The target is ribosomal protein L14 from Phaeophyceae.

Target sequence: MIQAQTLLKVVDNSGAKLVRCIKIKKGKSSAGVGDIVLVSVKALRPRYGRRVRLKMNKSEVHQGVVVQTRKLHRSKSGVGSCFGCNSVVLITPQEKPLGTRISATLPARLRGLKWAKLIAMARKTV

Starting minibinder: SDEEEDRLHEAVGRRFIAALRRGKRGPSESERALARELADKYRAKGYSEESIEKNVQIYREIANQ

Folding the sequences together gives this model.
């Protein structure tokens, strides 16, 4: 579950790399997949290539949709492995995606929620 | 610092929740005063006017939920 102060990986091409959850929309104490959160940008992706679509700056505030949450289960191996990352896709206040492409595999249940457009932007779903 | 920045954003979030509850009857002077105060705080931190406008607009949209 995502709480305030949780760091989230941005998995779209909006320009942000890492954001921190400031507030969870609708007064919830934690956020799951499909929930909207308010975030602040903590790190930017490098501007390699020609796809600079948005000017994104550190310390900007945005809304995002949680698309992945980290499982609490521990790996039995001694190697540090991630069962998943807490991941977000940035949206406008009108609930439209900021980017045009999503690089992560998204849970298919987002299609049954109002986020079918995010599913269409992702290359893979599960 | 990142902590100071987060404290600013958190304080703003709490104030917008309070303003949203009062603003259910329409726009309020405290909401306008808060937006002005936020812009000034961001300006003092060296934010660009574009980033300030983006942040203030986000808080306005949230207040209208």
């Amino acid at each position: 579950m995502i709480q305030a102060q949780t760091l989230l990986k941005v998995v779209d091409n909006s320009g942000a790399k890492l954001v921190r959850c400031i507030k969870i929309k609708k007064g919830k104490s934690s956020a799951g997949v499909g929930d909207i959160v308010l975030v602040s940008v903590k790190a930017l992706r490098p501007r390699y290539g020609r796809r600079v679509r948005l000017k994104m700056n550190k310390s900007e505030v945005h809304q995002g949709v949680v698309v992945q949450t980290r499982k609490l289960h521990r790996s039995k191996s001694g190697v540090g492995s991630c069962f998943g990352c807490n991941s977000v896709v940035l949206i406008t206040p009108q609930e439209k995606p900021l980017g045009t492409r999503i690089s992560a595999t998204l849970p298919a249940r987002l299609r049954g929620l109002k986020w079918a457009k995010l599913i269409a932007m992702a290359r893979k779903t599960v | 610092s990142d902590e100071e920045e987060d404290r600013l954003h958190e304080a703003v979030g709490r104030r917008f929740i309070a303003a949203l509850r009062r603003g259910k009857r329409g726009p309020s002077e405290s909401e306008r005063a808060l937006a002005r105060e936020l812009a000034d705080k961001y300006r003092a931190k060296g934010y660009s006017e574009e980033s300030i406008e983006k942040n203030v607009q986000i808080y306005r949209e949230i207040a209208n939920q």

All structures and binding effects here are computed, not measured, and may be mistaken.

The first candidate mutates binder glutamate 31 to alanine and isoleucine 62 to phenylalanine. Glu31 has no steady target contact, and Ile62, in helix 3, only grazes target Leu38 and Gln63. The pair pushes predicted binding sharply upward and becomes the working design. The binder shifts, and Phe62 lies against target Lys23, Lys25, Val37, Leu38 and Gln63. The ring probably fills a patch that isoleucine hardly reaches, though Ala31, still out of contact, could also contribute.

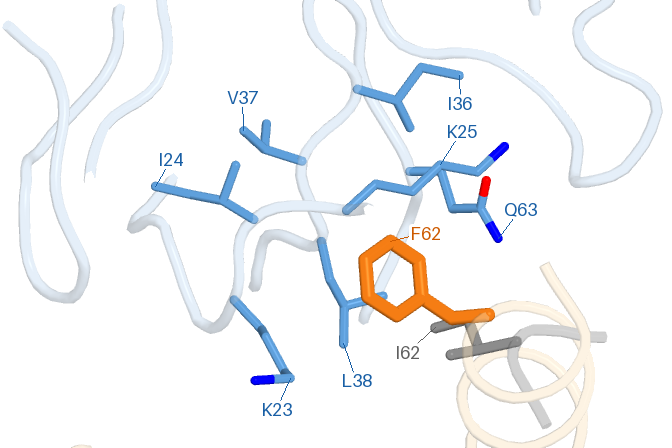
Isoleucine 62 (gray) to phenylalanine (orange), with target residues in blue, including Lys23, Lys25 and Leu38. The close-ups each come from a single predicted structure, whose polar contacts are dashed; some don't hold up in repeat predictions, and the text doesn't count them.

Next comes isoleucine 58 to arginine, in helix 3, where the old residue touches target Val61, His62 and Pro93. Under this mutation, predicted affinity goes up, and it is carried forward. Arg58 stays against target Val61 and hydrogen-bonds to its backbone, suggesting that a long side chain with a polar tip suits this spot.

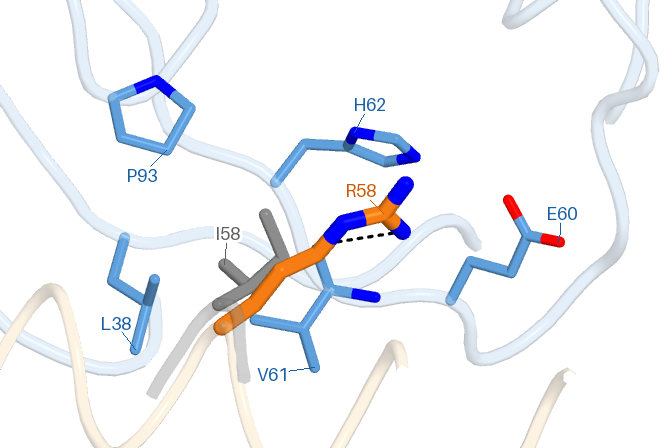
Isoleucine 58 to arginine, near target Val61, His62 and Pro93.

The third candidate changes tyrosine 42 to isoleucine, in helix 2, and tyrosine 47 to phenylalanine, in a loop. They hydrogen-bond to the target backbone at Ser59 and Lys58, respectively. The predicted change in binding is a large decrease. The model cannot place this binder reliably. Both hydroxyl groups are gone, which may matter, but the two effects cannot be separated.

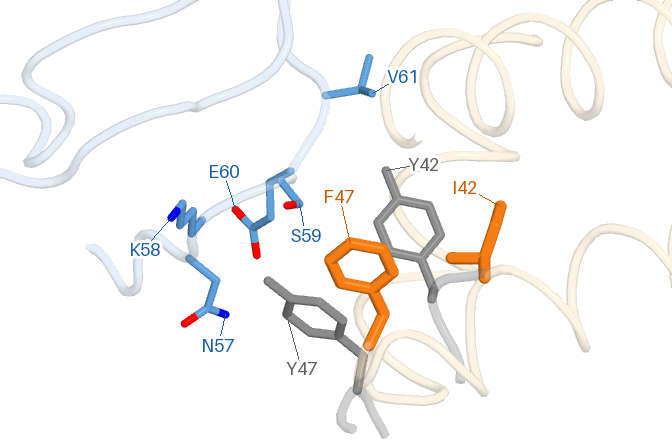
Tyrosine 42 to isoleucine and tyrosine 47 to phenylalanine, near target Asn57, Lys58 and Ser59.

Aspartate 6 to tryptophan is paired with asparagine 55 to tryptophan. Asp6, in helix 1, forms a salt bridge with target Lys42, while Asn55, in helix 3, hydrogen-bonds to the backbone of target Val61. For this variant, we'd expect binding to be far weaker than the working design's. No dependable pose emerges, perhaps because bulky rings crowd sites suited to small polar groups.

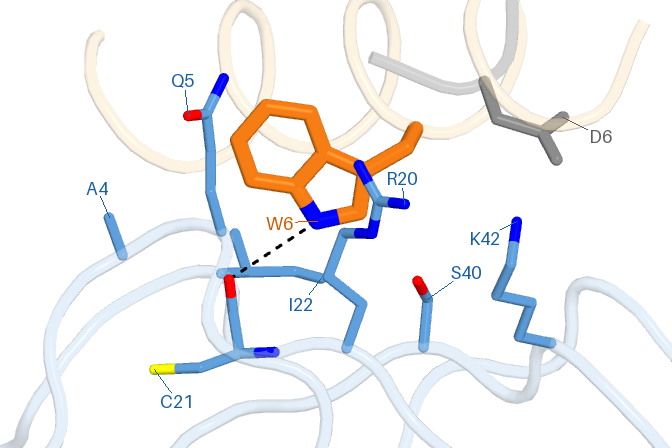
Aspartate 6 to tryptophan, near target Arg20, Ser40 and Lys42.

Another candidate combines aspartate 6 to glutamate with phenylalanine 62 to leucine, altering the bridge to target Lys42 and the ring beside target Leu38. The computed verdict is strongly destabilizing for binding, with no convincing placement. Glutamate preserves the charge, so the lost ring is the likelier cause.

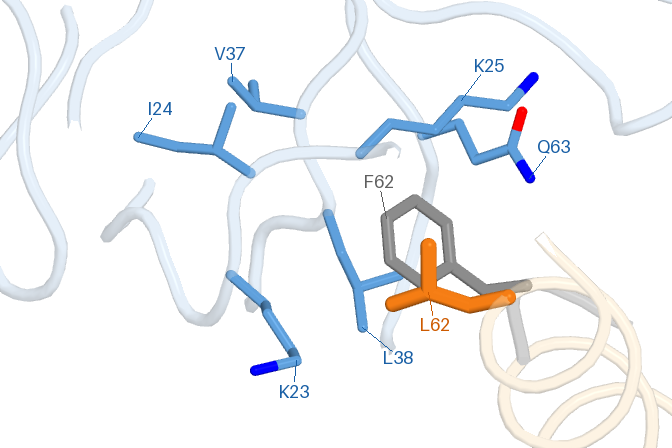
Phenylalanine 62 to leucine, near target Lys23, Lys25 and Leu38.

Glutamate 10 to glutamine alters a helix 1 residue that forms salt bridges with target Arg20 and Lys42, hydrogen-bonds to Ser40 and touches Ile22. This pushes predicted binding downward. Gln10 instead meets target Gln5 and the backbone of Cys21, apparently a poor exchange for the original contacts.

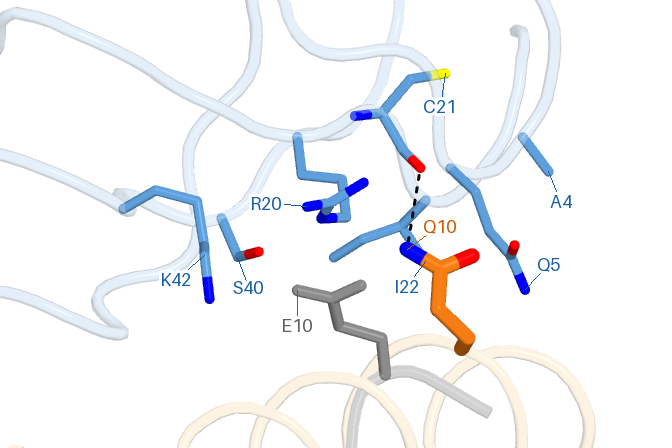
Glutamate 10 to glutamine, near target Gln5, Arg20 and Ser40.

In helix 3, tyrosine 59 to serine accompanies glutamate 61 to leucine. Tyr59 covers target Ile22, Leu38 and Val61, and Glu61 rests on target Pro93. Under these mutations, modelled affinity drops steeply. Both new residues make only glancing contact, and serine is probably too small to cover that hydrophobic patch.

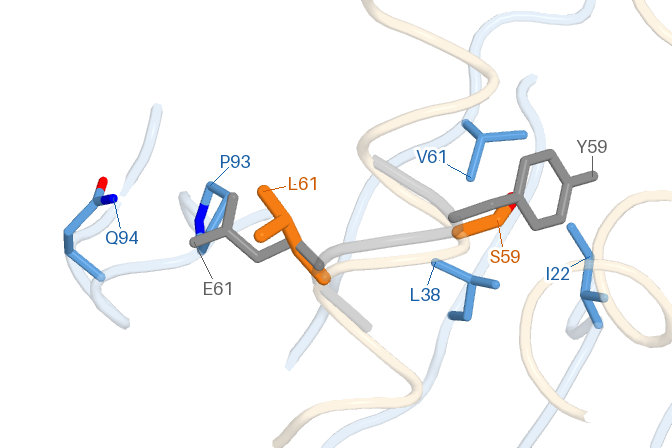
Tyrosine 59 to serine and glutamate 61 to leucine, near target Ile22, Leu38, Val61 and Pro93.

Aspartate 6 to glutamate now appears alone, lengthening the partner of target Lys42. The predicted change in binding is essentially none, and the working design stays. Glu6 keeps the salt bridge and adds a hydrogen bond to target Ser59. This tolerance points to Leu62 as the problem in the earlier pair.

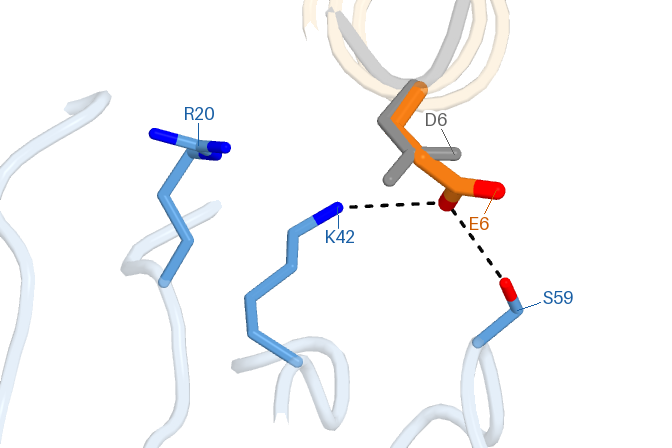
Aspartate 6 to glutamate, near target Arg20, Lys42 and Ser59.

The next candidate joins arginine 21 to glutamine with phenylalanine 62 to leucine. Arg21, in helix 1, sits near the similarly charged target Lys23, which Phe62 also touches. We'd expect this variant to bind much more weakly than the working design. Its position is uncertain, and any relief of charge repulsion seems unable to offset losing the ring.

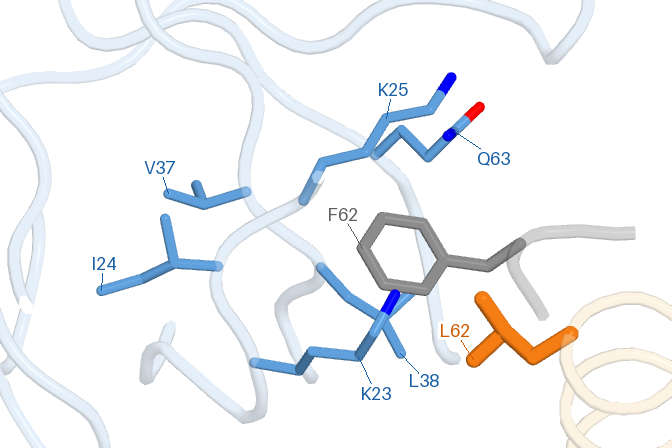
Phenylalanine 62 to leucine, beside target Lys23, Leu38 and Gln63.

Glutamine 65 to tyrosine replaces the binder's last residue, which hydrogen-bonds to target Gln63 and the backbone of Pro93. The prediction rates it destabilizing for binding. Tyr65 finds no lasting contact, so the lost hydrogen bonds probably account for the decline.

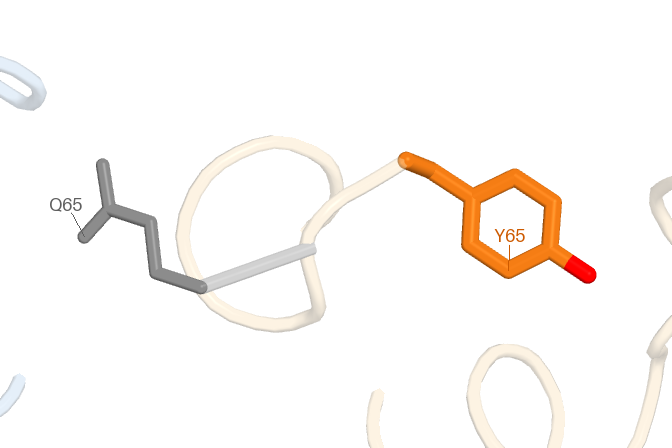
Glutamine 65 to tyrosine, with the old binder overlaid on the new pose and no target residue near enough to draw.

Glutamate 3 to aspartate comes with phenylalanine 62 to methionine. Glu3, in helix 1, just brushes target Arg20, while Phe62 spans target Lys23, Lys25, Leu38 and Gln63. Together they push computed binding downward. Asp3 gains a salt bridge with target Arg20, and Met62 keeps much of the packing but leaves target Gln63. A flexible chain may only partly substitute for a flat ring.

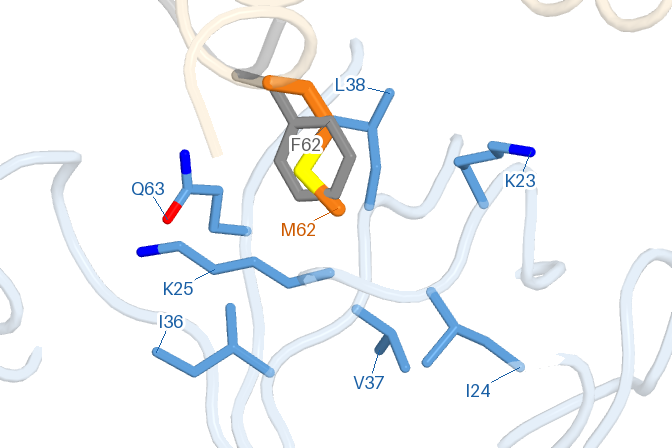
Phenylalanine 62 to methionine, near target Lys23, Ile24, Lys25 and Leu38.

Aspartate 6 to proline and phenylalanine 62 to leucine again change the residues facing target Lys42 and Leu38. Under this pair, predicted affinity falls a long way, and no reliable pose is found. Proline removes the charge and may distort helix 1, but Leu62 alone could explain the result.

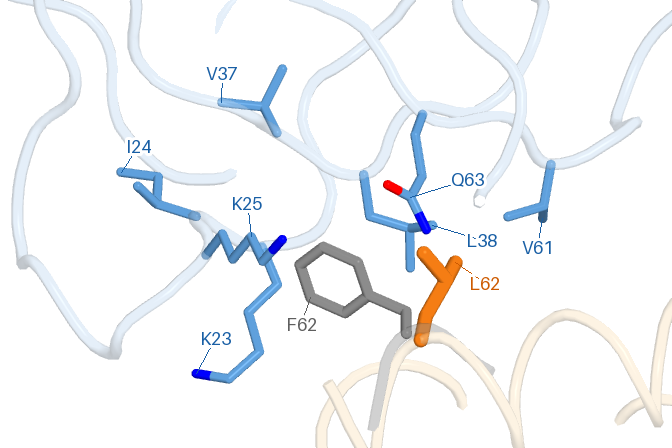
Phenylalanine 62 to leucine, overlaid on the earlier design's pose near target Lys23, Lys25 and Leu38.

Isoleucine 17 to phenylalanine enlarges a helix 1 residue lying against target Lys23. The modelled effect on binding is a large decrease. Phe17 also reaches target Leu38, but the binder shifts, and its Glu10 loses the bridge to target Arg20 and contact with Ile22. The extra bulk seems to disturb the wider fit.

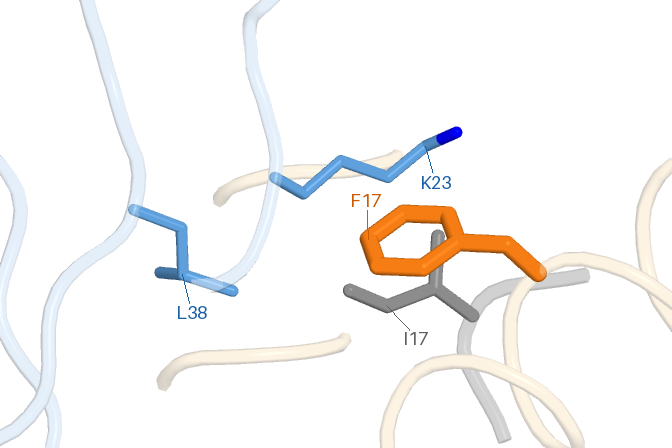
Isoleucine 17 to phenylalanine, near target Lys23 and Leu38.

Glutamate 10 to histidine is combined with tyrosine 47 to methionine. Glu10 bridges to target Arg20 and Lys42, and Tyr47 meets target Asn57 and the Lys58 backbone. For this variant, we'd expect stronger binding, and it becomes the working design. His10 hydrogen-bonds to target Gln5 and Ser40 while touching Arg20 and Ile22, and Met47 only skims target Ser59. Binder Asp2 and Asp6 gain salt bridges with target Lys42 and Arg20, respectively. Histidine's fit is a plausible cause, though neither mutation is tested alone.

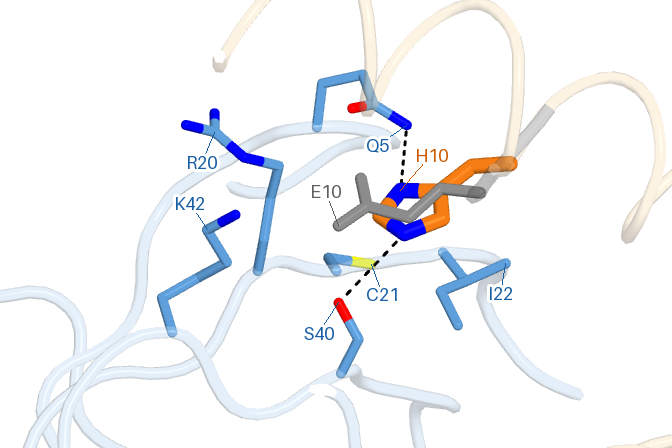
Glutamate 10 to histidine, near target Gln5, Arg20, Ile22 and Ser40.

Histidine 10 to tryptophan follows, together with glutamate 61 to valine. His10 links target Gln5 and Ser40, and Glu61 touches target Pro93. The computed verdict is heavily destabilizing for binding. Trp10 adds contact with target Ala4 and Cys21 but loses both of histidine's hydrogen bonds, which may be the cost. Val61 still touches target Pro93, yet could share the blame.

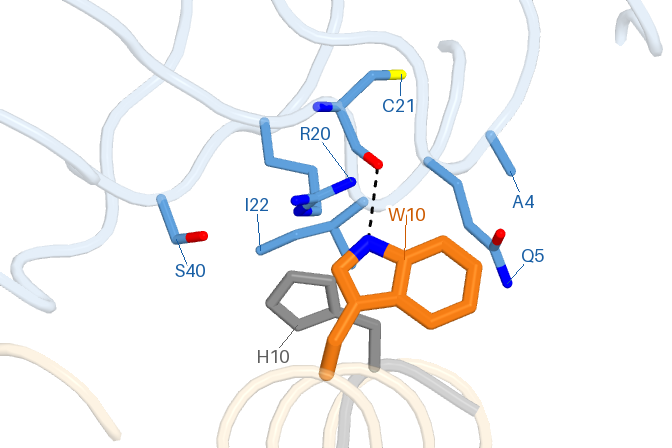
Histidine 10 to tryptophan, near target Ala4, Gln5, Cys21 and Ser40.

Aspartate 6 to glutamine neutralizes a residue that now bridges to both target Arg20 and Lys42. This sends predicted binding down. Gln6 hydrogen-bonds to target Arg20 and Ser40, but the salt bridges are gone. Given glutamate's earlier tolerance, charge appears to matter more than length here.

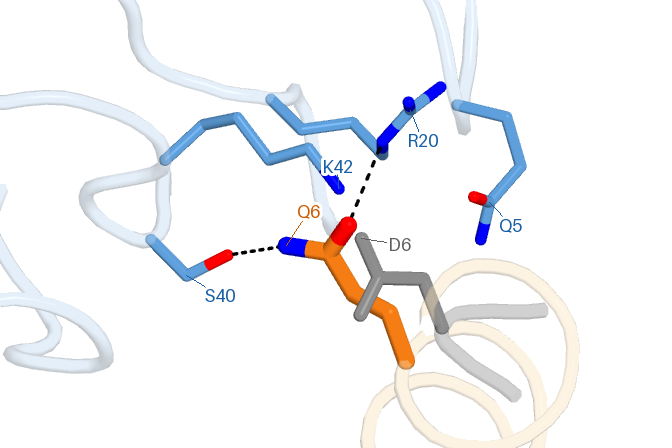
Aspartate 6 to glutamine, near target Arg20, Ser40 and Lys42.

Arginine 58 to tyrosine is paired with glutamate 61 to alanine. Both old residues touch target Pro93, and Arg58 also meets target Val61. Under these mutations, expected affinity goes far down. Tyr58 adds target His62 and Gln63, and Ala61 keeps its contact, so the local packing does not explain the drop. Farther off, the binder's Asp2 and His10 lose some interactions.

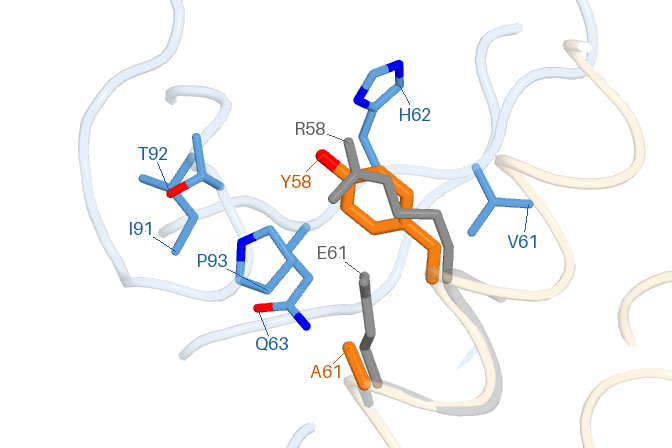
Arginine 58 to tyrosine and glutamate 61 to alanine, near target Val61, His62, Gln63 and Pro93.

Glutamate 3 to lysine reverses the charge of a residue that grazes target Gln5 and Arg20. Predicted binding shows no clear change, and the mutation is not kept. Lys3 lies against target Arg20, but this position is probably too peripheral for its charge to matter much.

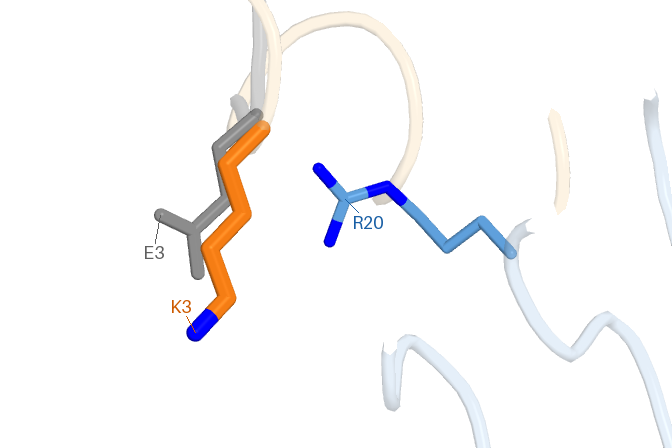
Glutamate 3 to lysine, beside target Arg20.

The best design overall carries glutamate 10 to histidine, glutamate 31 to alanine, tyrosine 47 to methionine, isoleucine 58 to arginine and isoleucine 62 to phenylalanine. It is predicted to bind far better than the starting design, with a confidently modelled interface.

Final sequence: SDEEEDRLHHAVGRRFIAALRRGKRGPSESARALARELADKYRAKGMSEESIEKNVQRYREFANQ

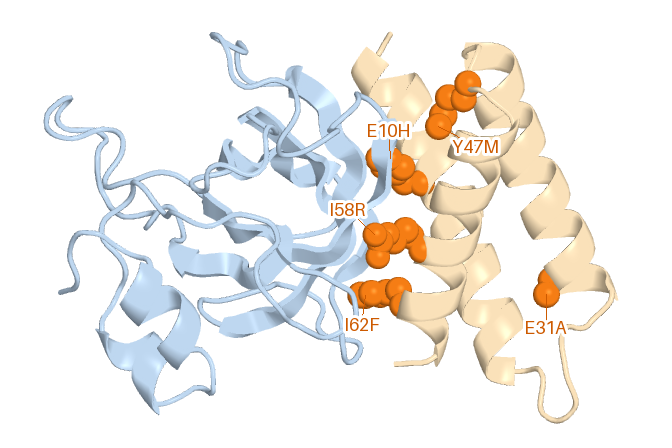
The final complex, with the target pale blue, the binder pale orange and side chains that differ from the start as orange spheres.

The predictions favor a binder that lays helices 1 and 3 across the target's strands. Helix 1 does best with an acid at position 6 facing target Arg20 and Lys42, a compact hydrogen-bonding residue such as His10 between target Gln5 and Ser40, and the modestly sized Ile17 against target Lys23. On helix 3, the models favor aromatic rings at 59 and 62 around target Leu38, and arginine at 58 beside target Val61. Polar Asn55 and the terminal Gln65 supply hydrogen bonds to the target backbone.

The predictions argue against leucine at 62, a neutral residue at 6, and aromatic rings at 17 or 65. Tryptophan at 6, 10 or 55 and replacements for Tyr42, Tyr59 or Glu61 also look risky, although these appear only in paired mutations. Throughout, extra contacts tend not to help predicted binding when they displace existing hydrogen bonds or salt bridges.